The surface this nanobody covers is a mostly helical patch on the lysozyme inhibitor LprI-like N-terminal domain-containing protein from Bordetella. It is rich in arginine and lysine, with acidic and nonpolar side chains scattered among them. All the structures we discuss are computer models, and every effect on binding is a prediction drawn from those models, with nothing measured.

Here is the target: MNACEAAIGNQPRTAMQACLSSRLKNAQENLQRAYARARDELKAIDSSATPHALQALKASRESFNVFMDKECKRQGAAMLGGSGSGDVELACQVALTRWRADALRQD

And here is the starting nanobody: EVQLQASGGGLVQAGGSLRLSCAASRSISRYESSGWYRQAPGKQRELVASILSDGSTKYPDSVKGRFAISRDNAENTVYLQMNSLKPEDTAVYYCNTDDDNLNEFWGQGTQVTVSS

Residues are numbered sequentially along each chain, with no antibody numbering scheme. Every mutation is in the binder and is made on the current lead, the best design so far.

We begin in CDR3, where N101 makes a backbone hydrogen bond to the target's R61. In predicted binding, is N101E an improvement or a regression? Neither; it performs on par. The glutamate keeps that bond and adds a salt bridge to R61 and a hydrogen bond to the target's Q32. Perhaps these only repay the cost of taking a charge out of water. We keep the starting design.

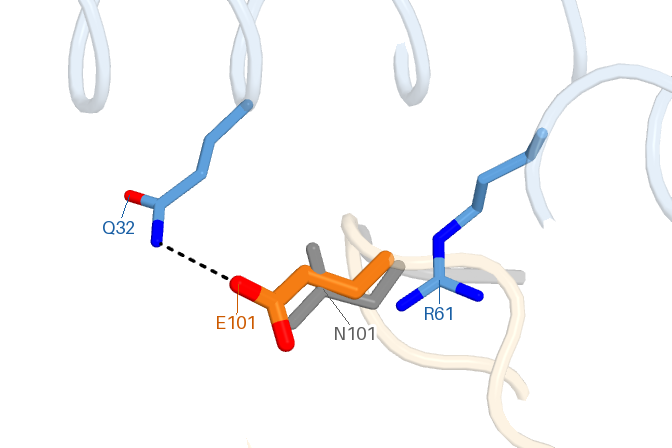
N101E beside the target's Q32 and R61, with the old side chain in gray, the new one in orange and target residues in blue. In every panel, a dashed line is a polar contact in that particular model; a bond that most other predictions lack is treated as absent in the text.

L52, in CDR2, rests against the target's D40, K43 and A44. Does L52I reduce predicted binding? No, binding holds, and the lead stays. Isoleucine touches only D40, while hydrogen bonds rearrange elsewhere, including new ones from CDR3 to the target's K58 and R61. The gains and losses may simply cancel.

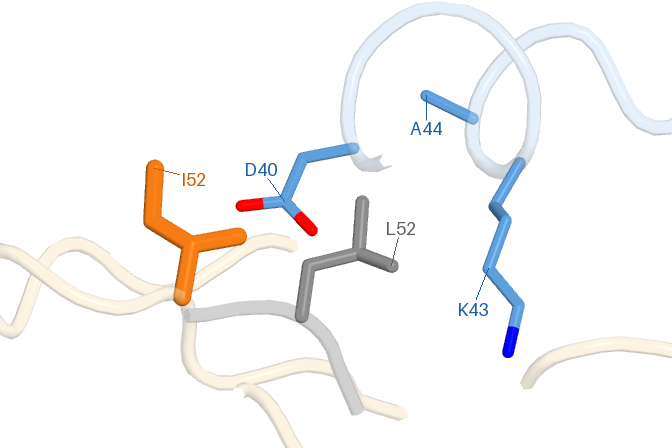
L52I with the target's D40, K43 and A44.

L102, in CDR3, lies among the target's R39, L57, K58 and R61. How does L102G change affinity? It probably lowers it, and the model can no longer place the binder reliably. Arginine and lysine have long hydrocarbon stems, which together with L57 can make a greasy seat for leucine. Glycine would leave that seat empty.

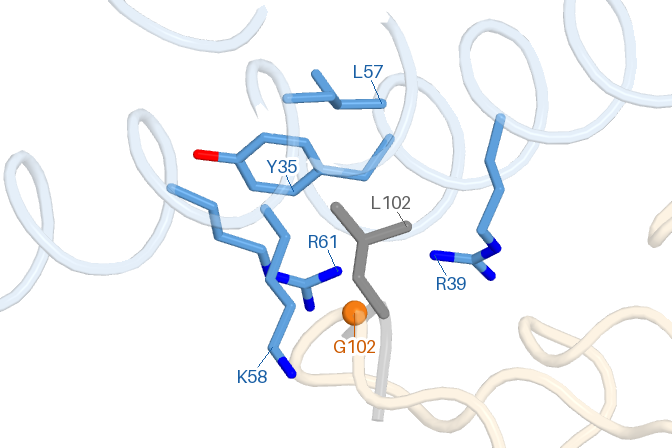
L102G with the target's Y35, R39, L57, K58 and R61.

D98, also in CDR3, forms a salt bridge with the target's K43 and meets R39 through both packing and a backbone hydrogen bond. Is D98Q a step forward or back in predicted binding? A step back, with no dependable model of the complex. Glutamine is longer and neutral, so the likely lesson is that a compact negative charge suits this spot between basic residues.

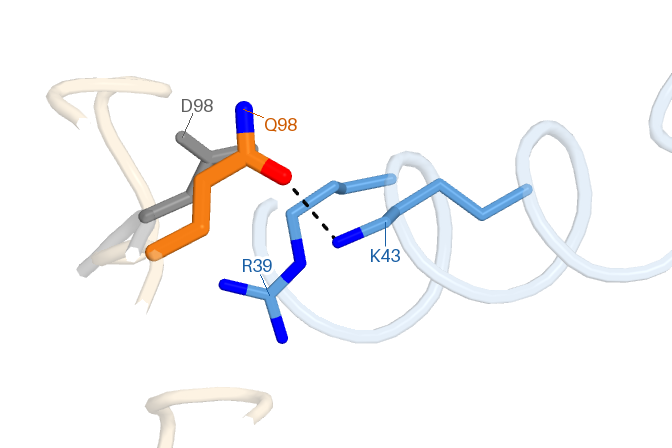
D98Q with the target's R39 and K43.

In CDR1, E32 only grazes the target's R39. Does E32G reduce predicted binding? No, it increases it, and this design becomes the current lead. Glycine hardly meets R39 either, but the binder's D98 gains a salt bridge to that arginine, and N101 and N103 gain hydrogen bonds to the target's R61 and K58. Some other contacts with the target's R33 and R39 are lost. Removing the side chain may let the loops settle more comfortably.

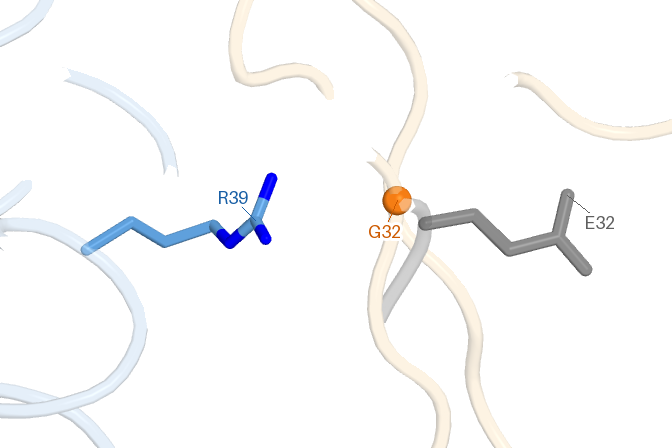
E32G with the target's R39.

In this lead, the binder's L52 contacts only the target's D40. What does L52Q do to affinity? It probably raises it, so we carry Q52 forward alongside G32. Glutamine keeps the contact and hydrogen-bonds to the backbone of D40, which a leucine side chain cannot do. The binder's framework residue L47 also gains a backbone hydrogen bond to the target's D46, while D98 trades its R39 salt bridge for contact with K43. A neutral amide plausibly suits this polar spot.

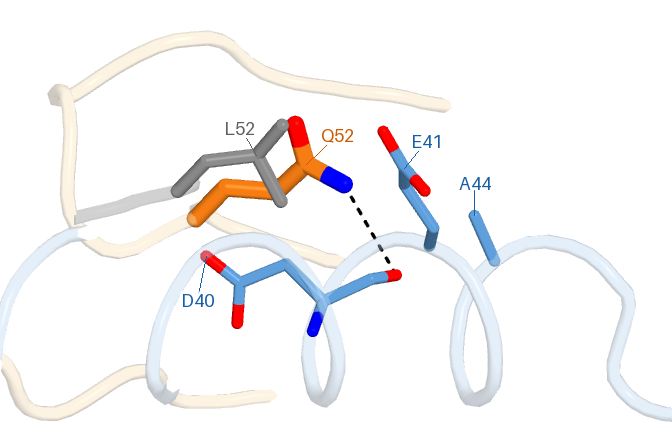
L52Q with the target's D40, E41 and A44.

Y31, in CDR1, lies against the target's Q32 and R33 and makes a backbone hydrogen bond to R39. Is Y31G a predicted improvement or a regression? A regression. Glycine merely brushes the target's A36 and R39, and the neighboring binder residue R30 loses a salt bridge to the target's E29. The binder's D100 picks up contact with Q32, but that apparently cannot replace the ring.

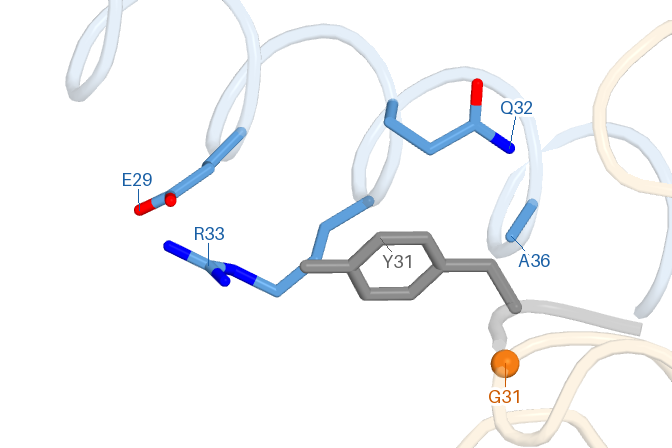
Y31G with the target's E29, Q32, R33 and A36.

Take the same tyrosine, with the same contacts. Does Y31D reduce predicted binding? Yes, it reduces it. Aspartate keeps the contact with the target's Q32 and the backbone bond to R39, but it loses R33, and the binder's R30 again loses its salt bridge. An acid near an arginine is no guarantee of a pairing. Taken with the glycine result, this suggests that the ring's broad surface matters.

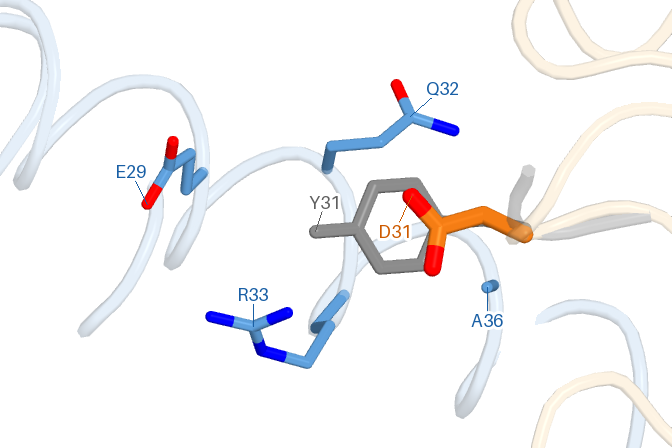
Y31D with the target's E29, Q32, R33 and A36.

The binder's G32 has only a glancing contact with the target's R39. How does G32D change affinity? It probably lowers it sharply, and no trustworthy complex emerges. Both acids we have seen here fare worse than glycine, despite the nearby arginine. The loop may need glycine's small size or flexibility, or may dislike the charge; these designs cannot tell us which.

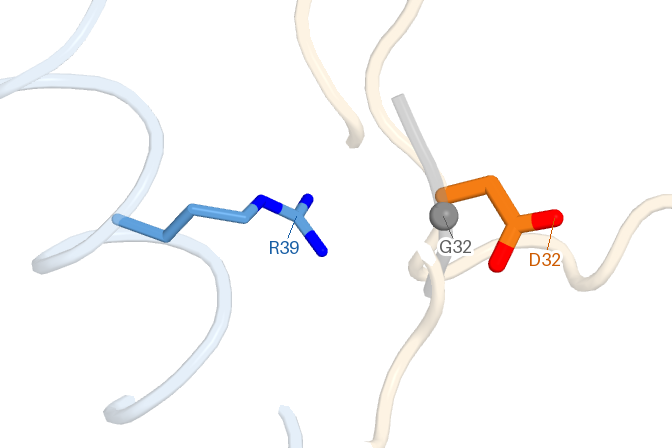
G32D with the target's R39.

Return to the binder's L102, now nestled among the target's Y35, R39, L57, K58 and R61. Is L102D better or worse in predicted binding? Far worse, and the binder's placement becomes uncertain. All those positive charges might seem to invite an acid, but the leucine appears to use the nonpolar parts of these residues. Burying a carboxylate there would be costly.

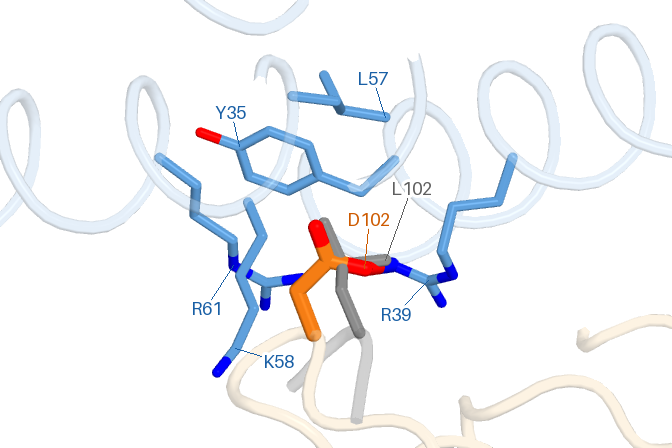
L102D with the target's Y35, R39, L57, K58 and R61.

The binder's Q52 sits against the target's D40 and hydrogen-bonds to its backbone. Does Q52K reduce predicted binding? Yes, it does. Lysine still touches D40, but it loses the hydrogen bond and forms no salt bridge. The bonds from the binder's S33 to the target's R39 and from L47 to the target's D46 go too. Added positive charge may be unwelcome so near the target's R39 and K43.

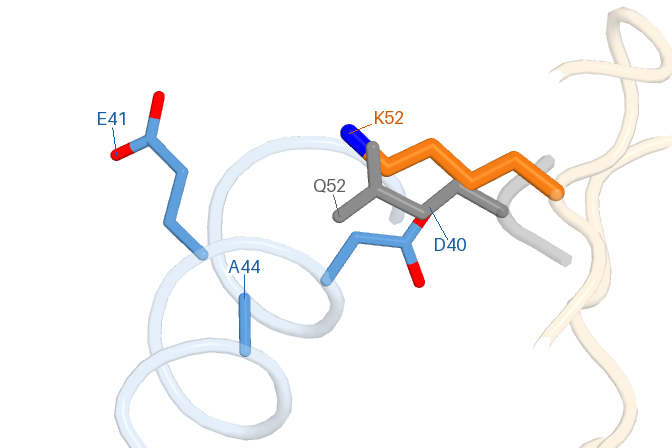
Q52K with the target's D40, E41 and A44.

N103, in CDR3, hydrogen-bonds to the target's K58. How does N103E change affinity? It probably lowers it. The glutamate does form a salt bridge with K58, and the binder's D98 regains one with R39, but the new charge also lands close to the target's E62. That repulsion, along with the loss of the binder's L47 bond to D46, may outweigh the gains. Always look at a charged partner's neighbors.

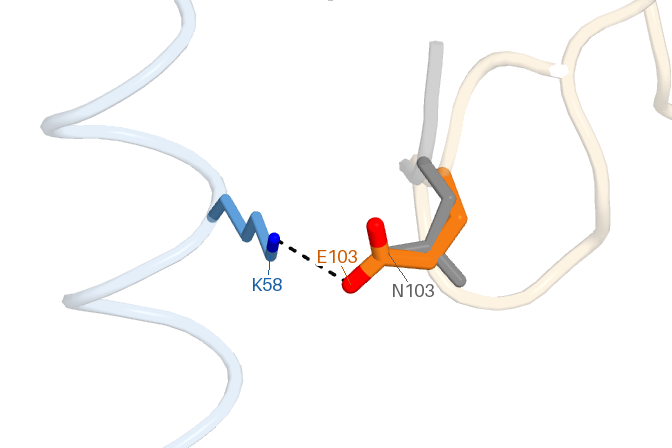
N103E with the target's K58.

N96, at the base of CDR3, is just within reach of the target's K43. Does N96R count as an improvement or a regression in predicted binding? A large regression, leaving no reliable arrangement of the two proteins. Arginine would bring bulk and positive charge up against a lysine, and either could be the trouble. A residue that makes little contact can still be hard to replace.

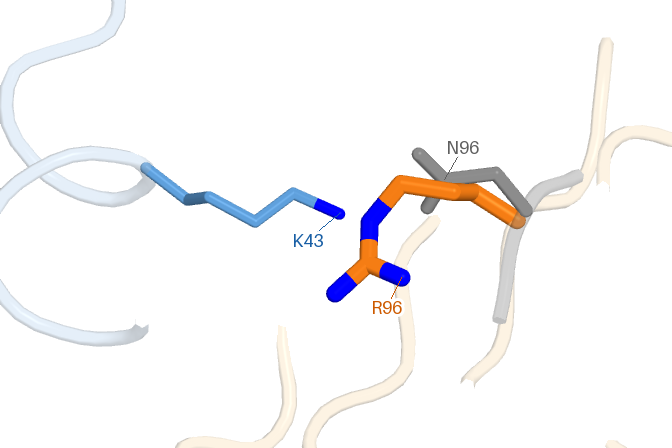
N96R laid onto the earlier design's pose, with the target's K43.

S33, in CDR1, hydrogen-bonds to the target's R39 and D40. Does S33F reduce predicted binding? No, it increases it, and F33 joins G32 and Q52 in the current lead. The serine's bonds are gone, and the ring instead lies against the target's R39 and K43, while the binder's D98 gives up some contact with K43. An aromatic face suits both the stems and the positive tips of such residues, which probably explains the gain.

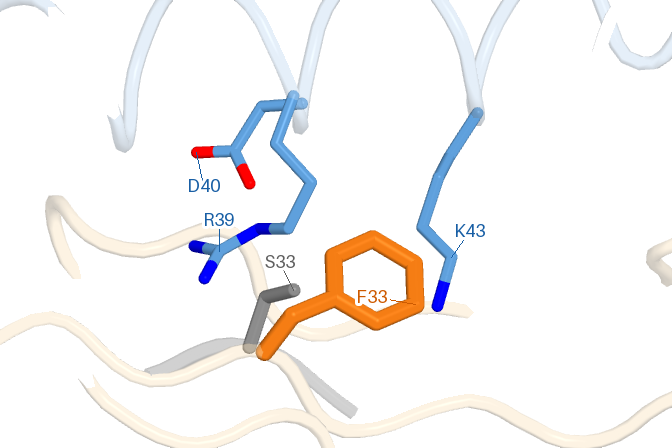
S33F with the target's R39, D40 and K43.

The binder's Y31 still covers the target's Q32 and R33, now with a hydrogen bond to R33 as well as its backbone bond to R39. How does Y31F change affinity? It probably leaves it unchanged, so tyrosine stays. Phenylalanine loses the bond to R33, keeps the rest and also touches the target's E29. Set beside glycine and aspartate, it suggests that the ring does the work and the hydroxyl is optional.

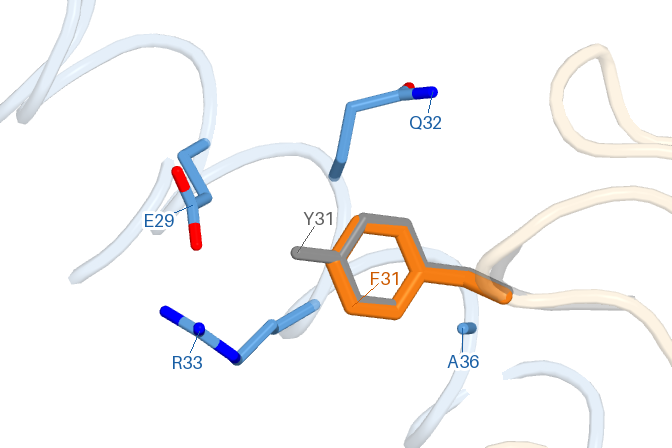
Y31F with the target's E29, Q32, R33 and A36.

The binder's F33 leans on the target's R39 and K43. Is F33V a gain or a loss in predicted binding? A heavy loss, and the model finds no convincing way to dock the binder. Being hydrophobic is apparently not enough. Short, branched valine probably cannot span those side chains as a ring does, nor can it hydrogen-bond as serine did.

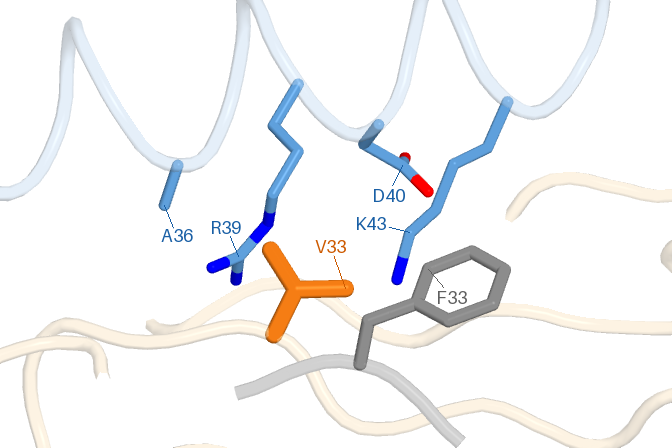
F33V with the target's A36, R39, D40 and K43.

Consider again the binder's L102, in contact with the target's Y35, R39, L57, K58 and R61. Does L102V reduce predicted binding? Yes, it reduces it. Valine holds on to L57 and K58 but no longer reaches Y35, R39 or R61. With glycine and aspartate also falling short, the site seems to need both nonpolar character and leucine's length.

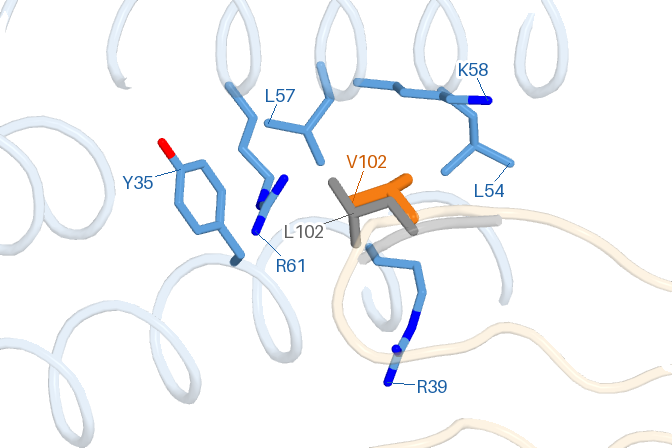
L102V with the target's Y35, R39, L54, L57, K58 and R61.

R30, in CDR1, makes only faint contact with the target's E29 in the current lead. What does R30K do to affinity? Probably nothing much, and we keep the arginine. Lysine preserves the charge and is just as loosely associated with E29, as we might expect at the rim of an interface.

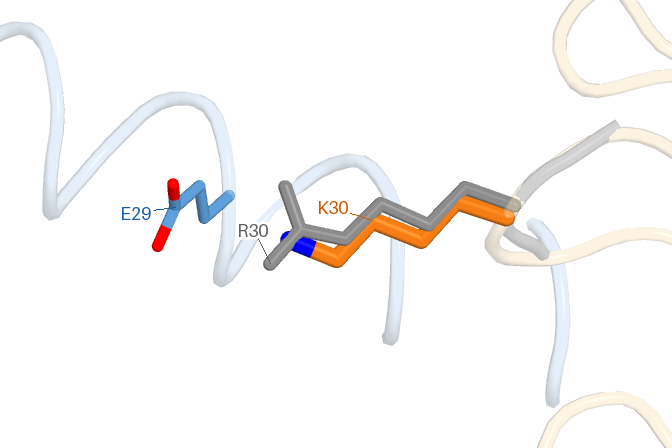
R30K with the target's E29.

Back at the binder's F33, the ring rests on the target's R39 and K43. In predicted binding, is F33Y an improvement or a regression? Neither; it performs on par, and phenylalanine stays. Tyrosine meets the same residues, and its hydroxyl finds no hydrogen bond to the target. The aromatic ring seems to be what counts.

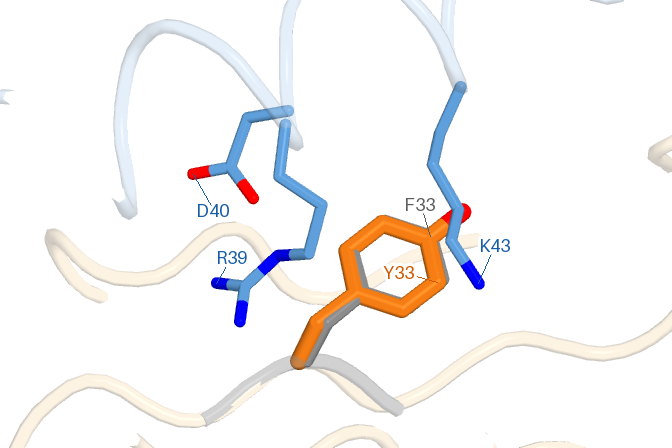
F33Y with the target's R39, D40 and K43.

The best design overall therefore carries E32G, S33F and L52Q. It is predicted to bind far better than the start, and its interface is modelled with confidence.

Its sequence is: EVQLQASGGGLVQAGGSLRLSCAASRSISRYGFSGWYRQAPGKQRELVASIQSDGSTKYPDSVKGRFAISRDNAENTVYLQMNSLKPEDTAVYYCNTDDDNLNEFWGQGTQVTVSS

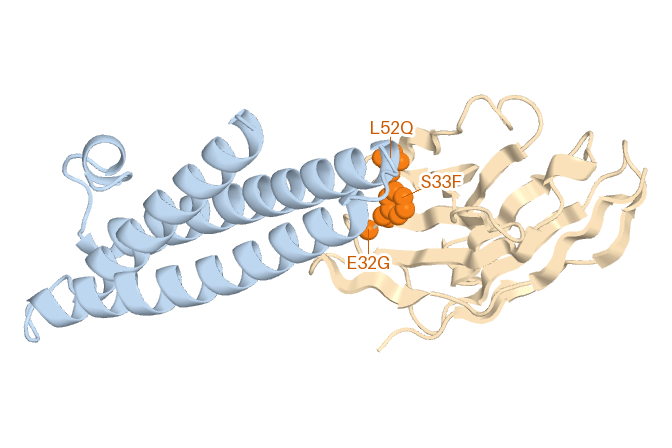
The whole final complex, with the target in pale blue, the binder in pale orange and the side chains that differ from the start as orange spheres.

So what does this target want from a binder? The predictions favor treating its arginines and lysines as surfaces to cover as well as charges to pair. They favor leucine at binder position 102, seated among the target's Y35, R39, L57, K58 and R61. They favor aromatic rings, phenylalanine or tyrosine alike, at 31 against the target's Q32 and R33, and at 33 against its R39 and K43. Around these, they favor glycine at 32, aspartate at 98 to pair with the target's K43, and neutral amides at 52, 96 and 103, facing the target's D40, K43 and K58 respectively. Binder positions 30 and 101 tolerate the substitutions tried.

The predictions argue against shrinking the side chains at binder positions 31, 33 and 102, and against positive charge at 52 or 96. They also argue against adding acids simply because the surface is basic: at 31, 32, 102 and 103, the uncharged residue is expected to bind better.